Client: What surface does this minibinder cover on ADP-ribose pyrophosphatase from Bacillota?

Target: MERTIESKEIYRGRIINLRVDKVSLENGNTATREIVEHPGAVCIAAVKDDNTLIFVKQYRKAVEDMLLELPAGKLEDGEEPEECARRELMEETGYRADRVNYMFSFYTSPGFANEAMHLFYASGLQPGCDNQDDDEMVEVVEIGMDKALEMAVSGEIMDAKTLVGVLAVASLGMGAEKIRLTGTGRLETKE

Starting binder: SDLDELLARYERAKQAIAAVIEILRPNIDPDNPEQLEFLERFIEFAAEILDSYREAIEELRAQ

Co-folded model of the target and the binder:
């Protein structure tokens, strides 16, 4: 347990706030903790009736690369997580979902950030209106569950929330006896 | 070699599964039966993936 002695805001941004806390340790010493505050977010594992999972490809400046990710977005003030999940899915992919079910939440980087990620499973996907305008470069990518699972275990998925979501959803639809390795060592579902 | 590739895939699968378990375990509420059942199912699913790799590795080594 660390008690906060002093807290100093360093930066207040559009997405994050940065603070530095001085804390007392159980041994009587003090330390500093650099803390990123984030309002929280949702991510959506949206599955089509043919067992295809919906991804987006996004450029992420922080890692200077294009990443394959589940659709996701920040909570707005007063917005419930399910409400956010439906909104973000529509905005990023153009899909509405008949069913959106909360699965669980987790911290993305608790070593320095308090961002809580709320994972939702979405099904009964229907085409909707595209709400995204010309200033967003979000490419929608649809990948079958077998391939998505292979990408998760092979290291091709570099985004943590996406790795969590893909493996979580794959585990719901696949019993242990429904998985096999091919002769080349790739995972598949049994028919 | 086919064995070398399979061993590398096994190691990556172990690492990916371990990373997800480290995220899931502290965030599952033990008093929420749906979340606890999910964690138990996930662990079984992960074990079967790793068992499949081990079996394939043993078969290749036996050749």
């Amino acid at each position: 347990m660390e008690r906060t002695i002093e807290s100093k805001e360093i930066y207040r941004g559009r997405i994050i706030n940065l603070r530095v806390d001085k804390v007392s340790l159980e041994n009587g010493n003090t330390a500093t903790r650099e803390i990123v505050e984030h309002p929280g977010a949702v991510c959506i594992a949206a599955v089509k009736d043919d067992n295809t999972l919906i991804f987006v490809k996004q450029y992420r400046k922080a890692v200077e690369d294009m990443l394959l990710e589940l659709p996701a977005g920040k909570l707005e003030d007063g917005e419930e997580p399910e409400e956010c999940a439906r909104r973000e899915l529509m905005e990023e992919t153009g899909y509405r979902a008949d069913r959106v079910n909360y699965m669980f939440s987790f911290y993305t980087s608790p070593g320095f950030a308090n961002e809580a990620m709320h994972l939702f499973y979405a099904s009964g996907l229907q085409p909707g209106c595209d709400n995204q305008d010309d200033d967003e470069m979000v490419e929608v990518v649809e990948i079958g569950m077998d391939k998505a699972l292979e990408m998760a275990v092979s290291g091709e998925i570099m985004d943590a929330k996406t790795l969590v979501g893909v493996l979580a959803v794959a585990s719901l639809g696949m019993g242990a006896e429904k998985i096999r390795l091919t002769g080349t060592g790739r995972l598949e579902t049994k028919e | 070699s086919d064995l070398d590739e399979l061993l590398a895939r096994y190691e990556r699968a172990k690492q990916a599964i371990a990373a997800v378990i480290e995220i899931l375990r502290p965030n599952i509420d033990p008093d929420n039966p749906e979340q606890l059942e999910f964690l138990e199912r996930f662990i079984e699913f992960a074990a079967e993936i790793l068992d499949s790799y081990r079996e394939a590795i043993e078969e290749l080594r036996a050749q």

Consultant: Its two helices cover a largely hydrophobic surface: the target's strand around F104 and F106, its helices spanning L149 to A176, and the strands carrying I179, L181 and L187. Every structure and outcome here is computed by a predictive model, and none is measured. Each trial is compared with the reference, the best design so far.

Client: What happens with F45Y/E48Y in the binder's second helix?

Consultant: Predicted binding is weaker. F45 sits among the target's L149, A170, S171, M174 and I179, while E48 rests on target A176. A tyrosine hydroxyl may suit that mostly nonpolar pocket poorly, but the variant cannot be placed reliably, and either edit could be responsible.

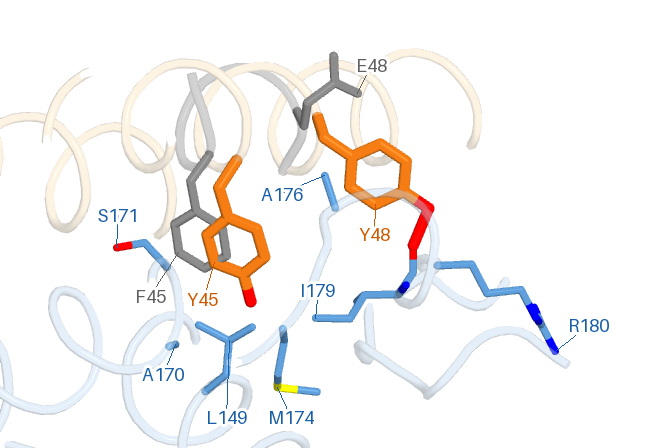
F45Y/E48Y near target L149, M174 and A176, with old side chains gray, new ones orange and target residues blue. Dashes in these pictures mark polar contacts in a single prediction; a bond that most other predictions lack is treated as absent in the text.

Client: And A16V/I23R/F45H?

Consultant: The calculation strongly disfavors it. In the first helix, A16 meets target V153, and I23 meets target F106 and V164. The new arrangement is uncertain, but a charge at 23 and a more polar ring at 45 plausibly mismatch their greasy surroundings.

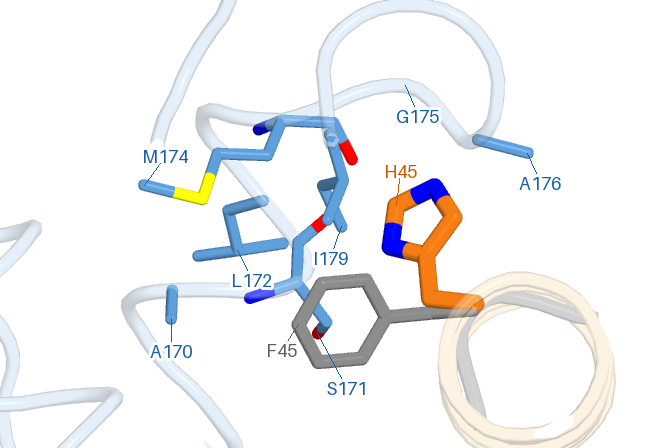
F45H overlaid on the reference pose, near target A170, M174 and I179.

Client: What about L6I/I23L?

Consultant: This is expected to be a weaker binder. L6 only grazes target G185, whereas I23 lies against target F106 and V164. Both edits preserve size and hydrophobicity, so branching may matter, though there is no dependable pose to show how.

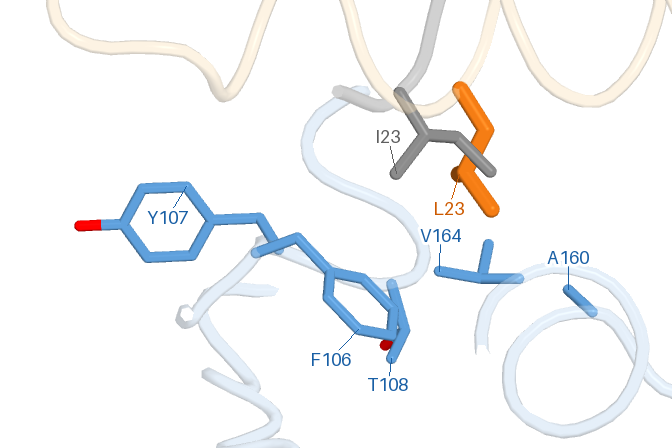
I23L beside target F106, A160 and V164.

Client: How does S52L fare?

Consultant: The modelled interface improves greatly, and this becomes the reference. Serine in the second helix touches target L181; leucine reaches both I179 and L181, probably covering that hydrophobic strand better than a small polar group can. Elsewhere, binder R9 gains a hydrogen bond to the target's T184 backbone, and binder F45 picks up target A176.

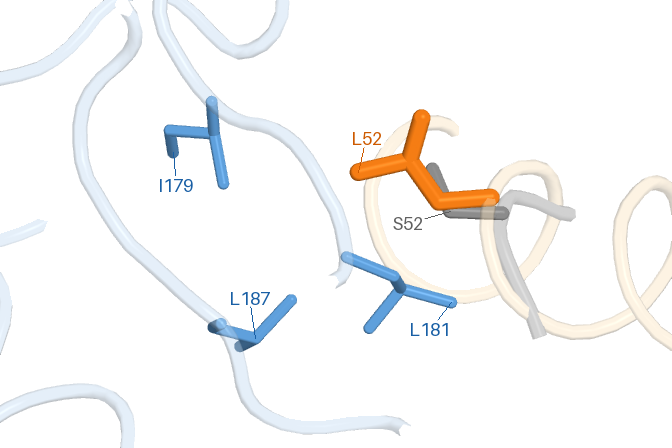
S52L beside target I179, L181 and L187.

Client: What does R9L/A16L do?

Consultant: Predicted binding is much weaker. R9, in the first helix, forms a salt bridge with target E150 besides its bond to T184, and leucine can supply neither. A16 lightly brushes the target's helices, where a larger residue might crowd. No reliable pose emerges to test either idea.

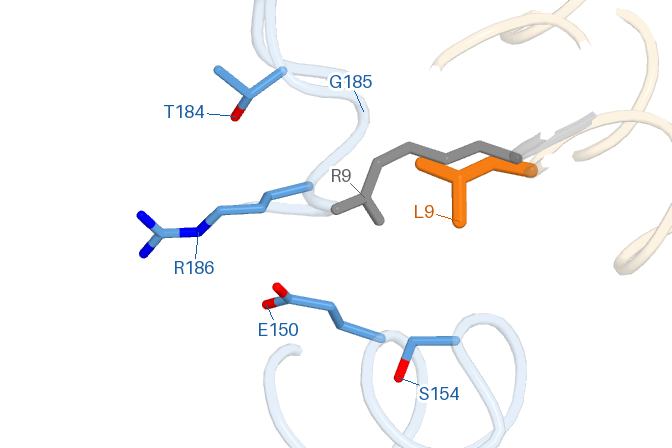
R9L near target E150, T184 and R186.

Client: And A19Y/I23V, in the first helix?

Consultant: The pair is predicted to be helpful, and both edits join the reference. A19 has no consistent partner, but tyrosine reaches target A160 and L163. The smaller V23 keeps isoleucine's contacts with target F106 and V164. The added aromatic surface may explain the gain, although neither edit is tested alone.

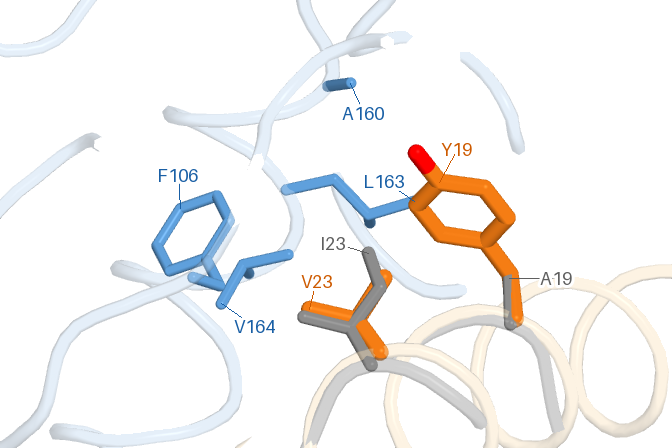
A19Y/I23V with target F106, A160, L163 and V164.

Client: What comes of L24K?

Consultant: It is strongly disfavored. L24, late in the first helix, lies against target F104. The lysine variant has no trustworthy placement; it likely trades a hydrophobic contact for the cost of partly burying a charge.

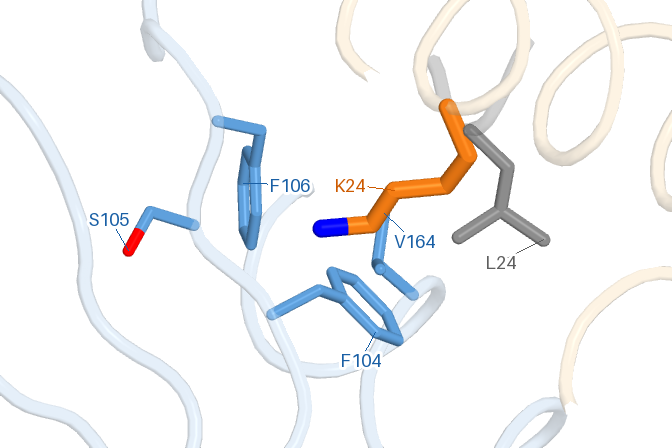
L24K overlaid on the reference pose, near target F104 and F106.

Client: How about I21D/F38L/E48G?

Consultant: Predicted binding is stronger, so all three edits carry forward. Like phenylalanine, L38 in the second helix contacts target M103, F104, A168 and L172. Position 21 has no lasting target contact before or after, and G48 nearly lets go of target A176. Binder R41 gains a hydrogen bond to the target's L172 backbone, while binder F45 and I49 gain target G175 and L187, respectively. However, binder Y19 loses target L163, and binder F42 loses target L167 and A168. These mixed shifts single out no one edit.

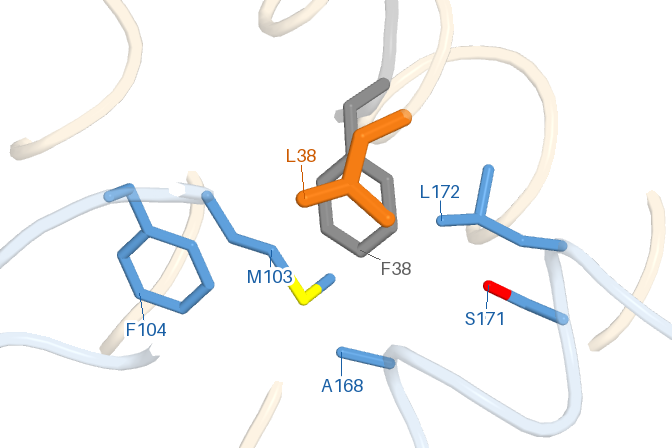
F38L among target M103, F104, A168 and L172.

Client: What is the result of F42Y/F45Q?

Consultant: A much weaker binder is expected. In the second helix, F42 now touches target S171, and F45 fills the pocket by target L149, A170 and M174. Both edits add polarity, which may be costly to bury, but the new contacts cannot be assigned.

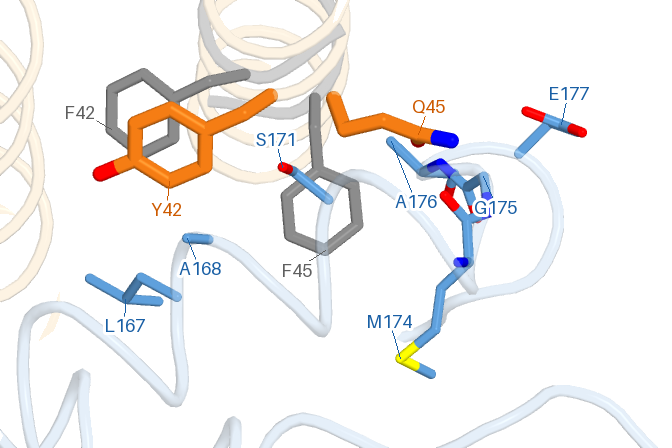
F42Y/F45Q overlaid on the reference pose, near target L167, S171 and M174.

Client: And Y19R/I49Y?

Consultant: Together they are predicted to be very harmful. Y19 rests on target A160 and V164, and I49, in the second helix, on target I179 and L187. Arginine brings charge to one nonpolar patch, and tyrosine brings bulk to the other. With the pose unresolved, either could be the cause.

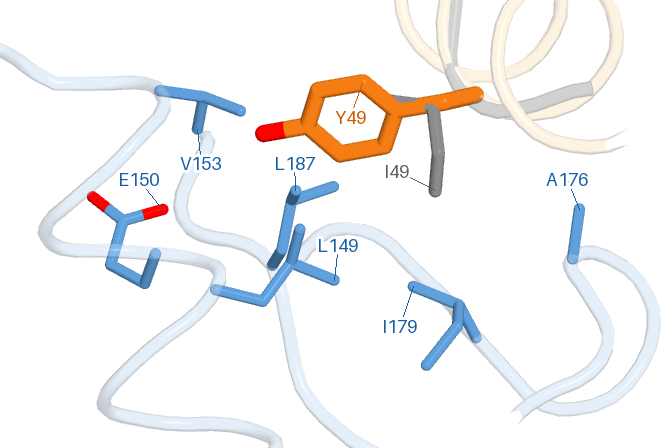
I49Y overlaid on the reference pose, near target L149, I179 and L187.

Client: What does R41M do?

Consultant: Predicted binding weakens sharply. R41, in the second helix, donates hydrogen bonds to the backbone of target S171 and L172 and leans on L172. The variant's position is unclear, but methionine's side chain cannot donate such bonds, which probably explains the loss.

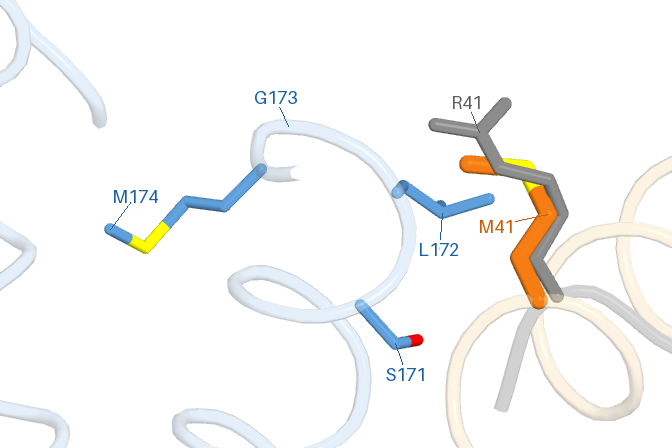
R41M overlaid on the reference pose, near target S171 and L172.

Client: How does L52F compare?

Consultant: The modelled interface deteriorates badly. Leucine contacts target I179 and L181, whereas phenylalanine finds no stable partner. Binder A13 also loses its packing against target V153, and binder Y53 against target L187. Hydrophobicity alone seems insufficient here, and the ring may simply not fit.

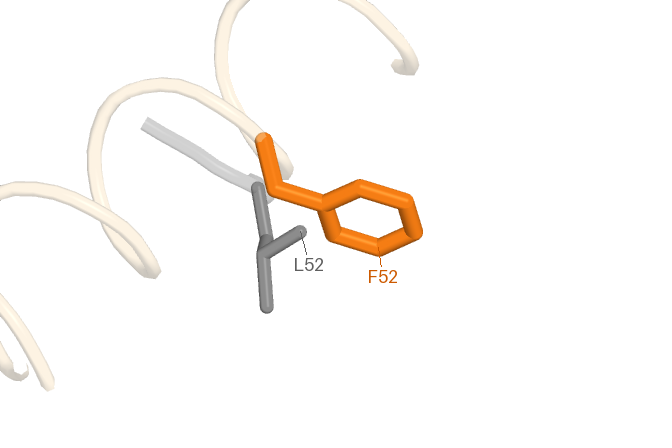
L52F with the reference binder overlaid on the new pose, and no target residue near enough to draw.

Client: What about E11G/I28V/F45L?

Consultant: The set is predicted to be harmless, with no clear gain, so the reference stays. Neither position 11 in the first helix nor 28 in the loop steadily engages the target, before or after. L45 keeps target A170, S171 and A176 but gives up L149, M174 and G175. Binder I49 now reaches L149, and binder Y53 bonds to the target's G185 backbone while losing L187. Such exchanges may offset the smaller, still nonpolar side chain.

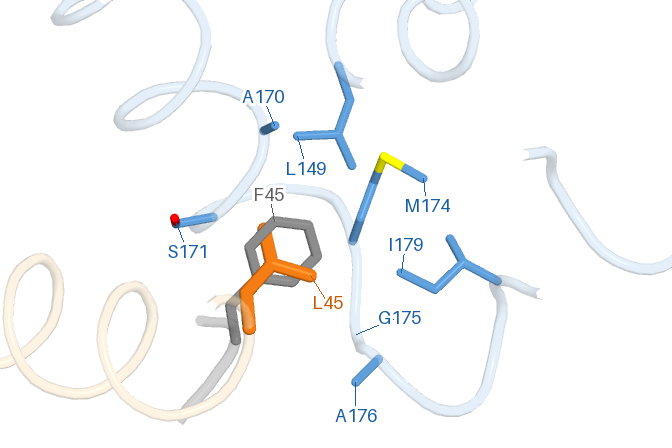
F45L among target L149, A170, S171 and A176.

Client: And R9Y?

Consultant: The calculation disfavors it heavily. Tyrosine cannot reproduce arginine's salt bridge to target E150 and may also miss the T184 backbone. No convincing pose is available, but this lone edit supports the inference that arginine's charge and reach matter.

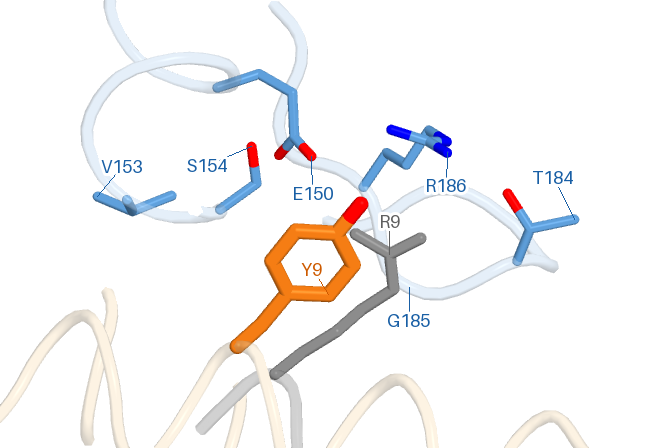
R9Y overlaid on the reference pose, near target E150, T184 and R186.

Client: What happens with F42Y alone?

Consultant: It is expected to be a far weaker binder. The ring's contact shifts from target S171 to L167, while binder Y19 loses target V164 and binder F45 loses target M174. Accommodating a single hydroxyl seems to disturb packing along both binder helices.

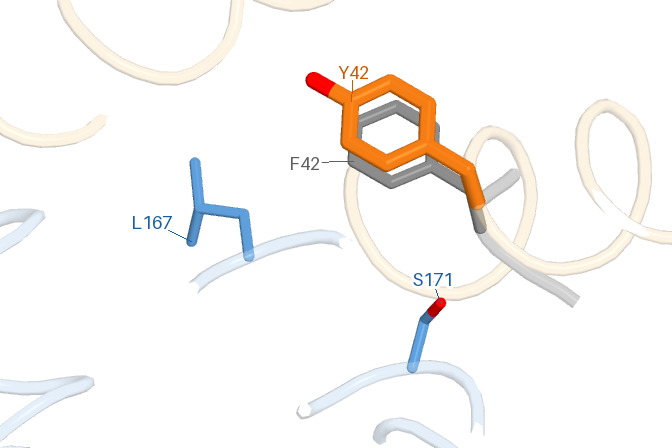
F42Y beside target L167 and S171.

Client: How does R12H/N27T fare?

Consultant: Predicted binding is far weaker. Along the first helix, R12 bonds to the backbone of target S154, and N27 lies against target S105 and F106. Histidine may fall short of that bond, and branched threonine may suit the helix end poorly, but the geometry is too uncertain to tell.

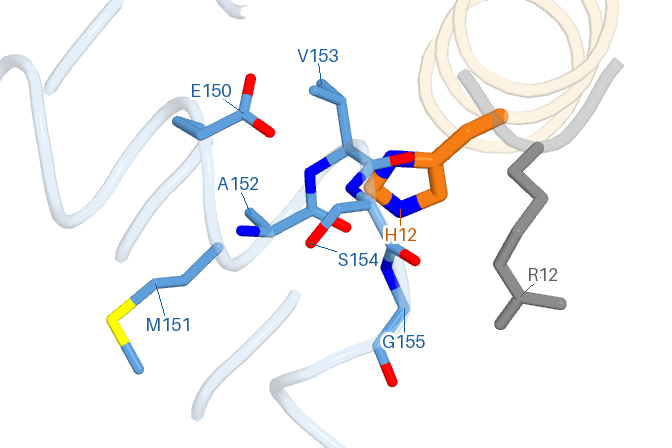
R12H overlaid on the reference pose, near target V153 and S154.

Client: And L24K/R41L?

Consultant: This pair is predicted to be very harmful. Lysine again replaces the leucine facing target F104, and L41 lacks arginine's donors for the backbone of target S171 and L172. The pose is doubtful, but the outcome agrees with the single edits at both positions.

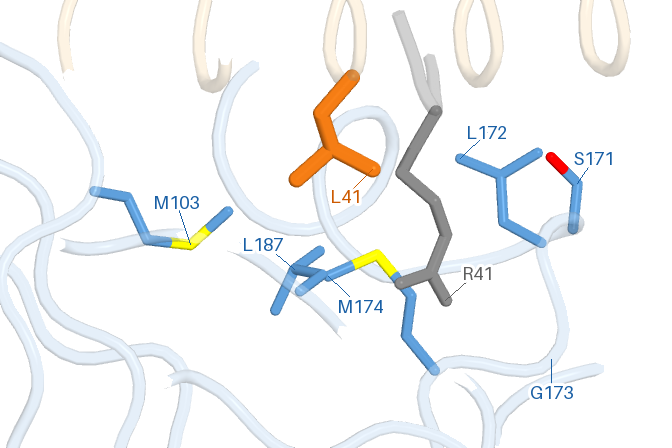
R41L near target S171, L172 and G173.

Client: Which design is best overall?

Consultant: The one carrying A19Y/I21D/I23V/F38L/E48G/S52L. Its interface is confidently modelled, and its predicted binding is much stronger than the starting binder's.

Final binder: SDLDELLARYERAKQAIAYVDEVLRPNIDPDNPEQLELLERFIEFAAGILDLYREAIEELRAQ

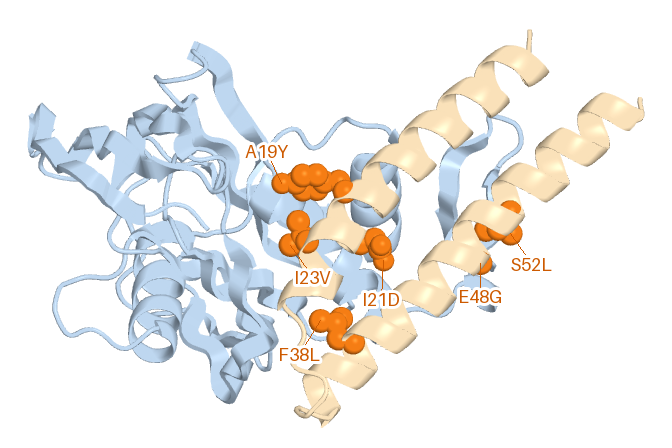
The final complex, with the target pale blue, the binder pale orange and side chains changed from the start as orange spheres.

Client: So what does this target want from a binder?

Consultant: The predictions favor a closely fitted hydrophobic face bordered by arginines. On the binder's first helix, Y19, V20, V23 and L24 cover the region around target F104, F106 and V164. On the second, L38, F42, F45, I49 and Y53 continue that face. The clearest gain is leucine at 52, against target I179 and L181, where it is favored over both serine and phenylalanine. Position 45 appears to need a nonpolar side chain, with leucine tolerated in the combination tried.

At the edges, the predictions favor keeping binder R9 for target E150 and T184, R41 for the target backbone at S171 and L172, and, less certainly, R12 for target S154. They argue against stripping those hydrogen-bond donors, putting lysine at 24, adding a hydroxyl at 42, or enlarging 52 to a phenyl ring.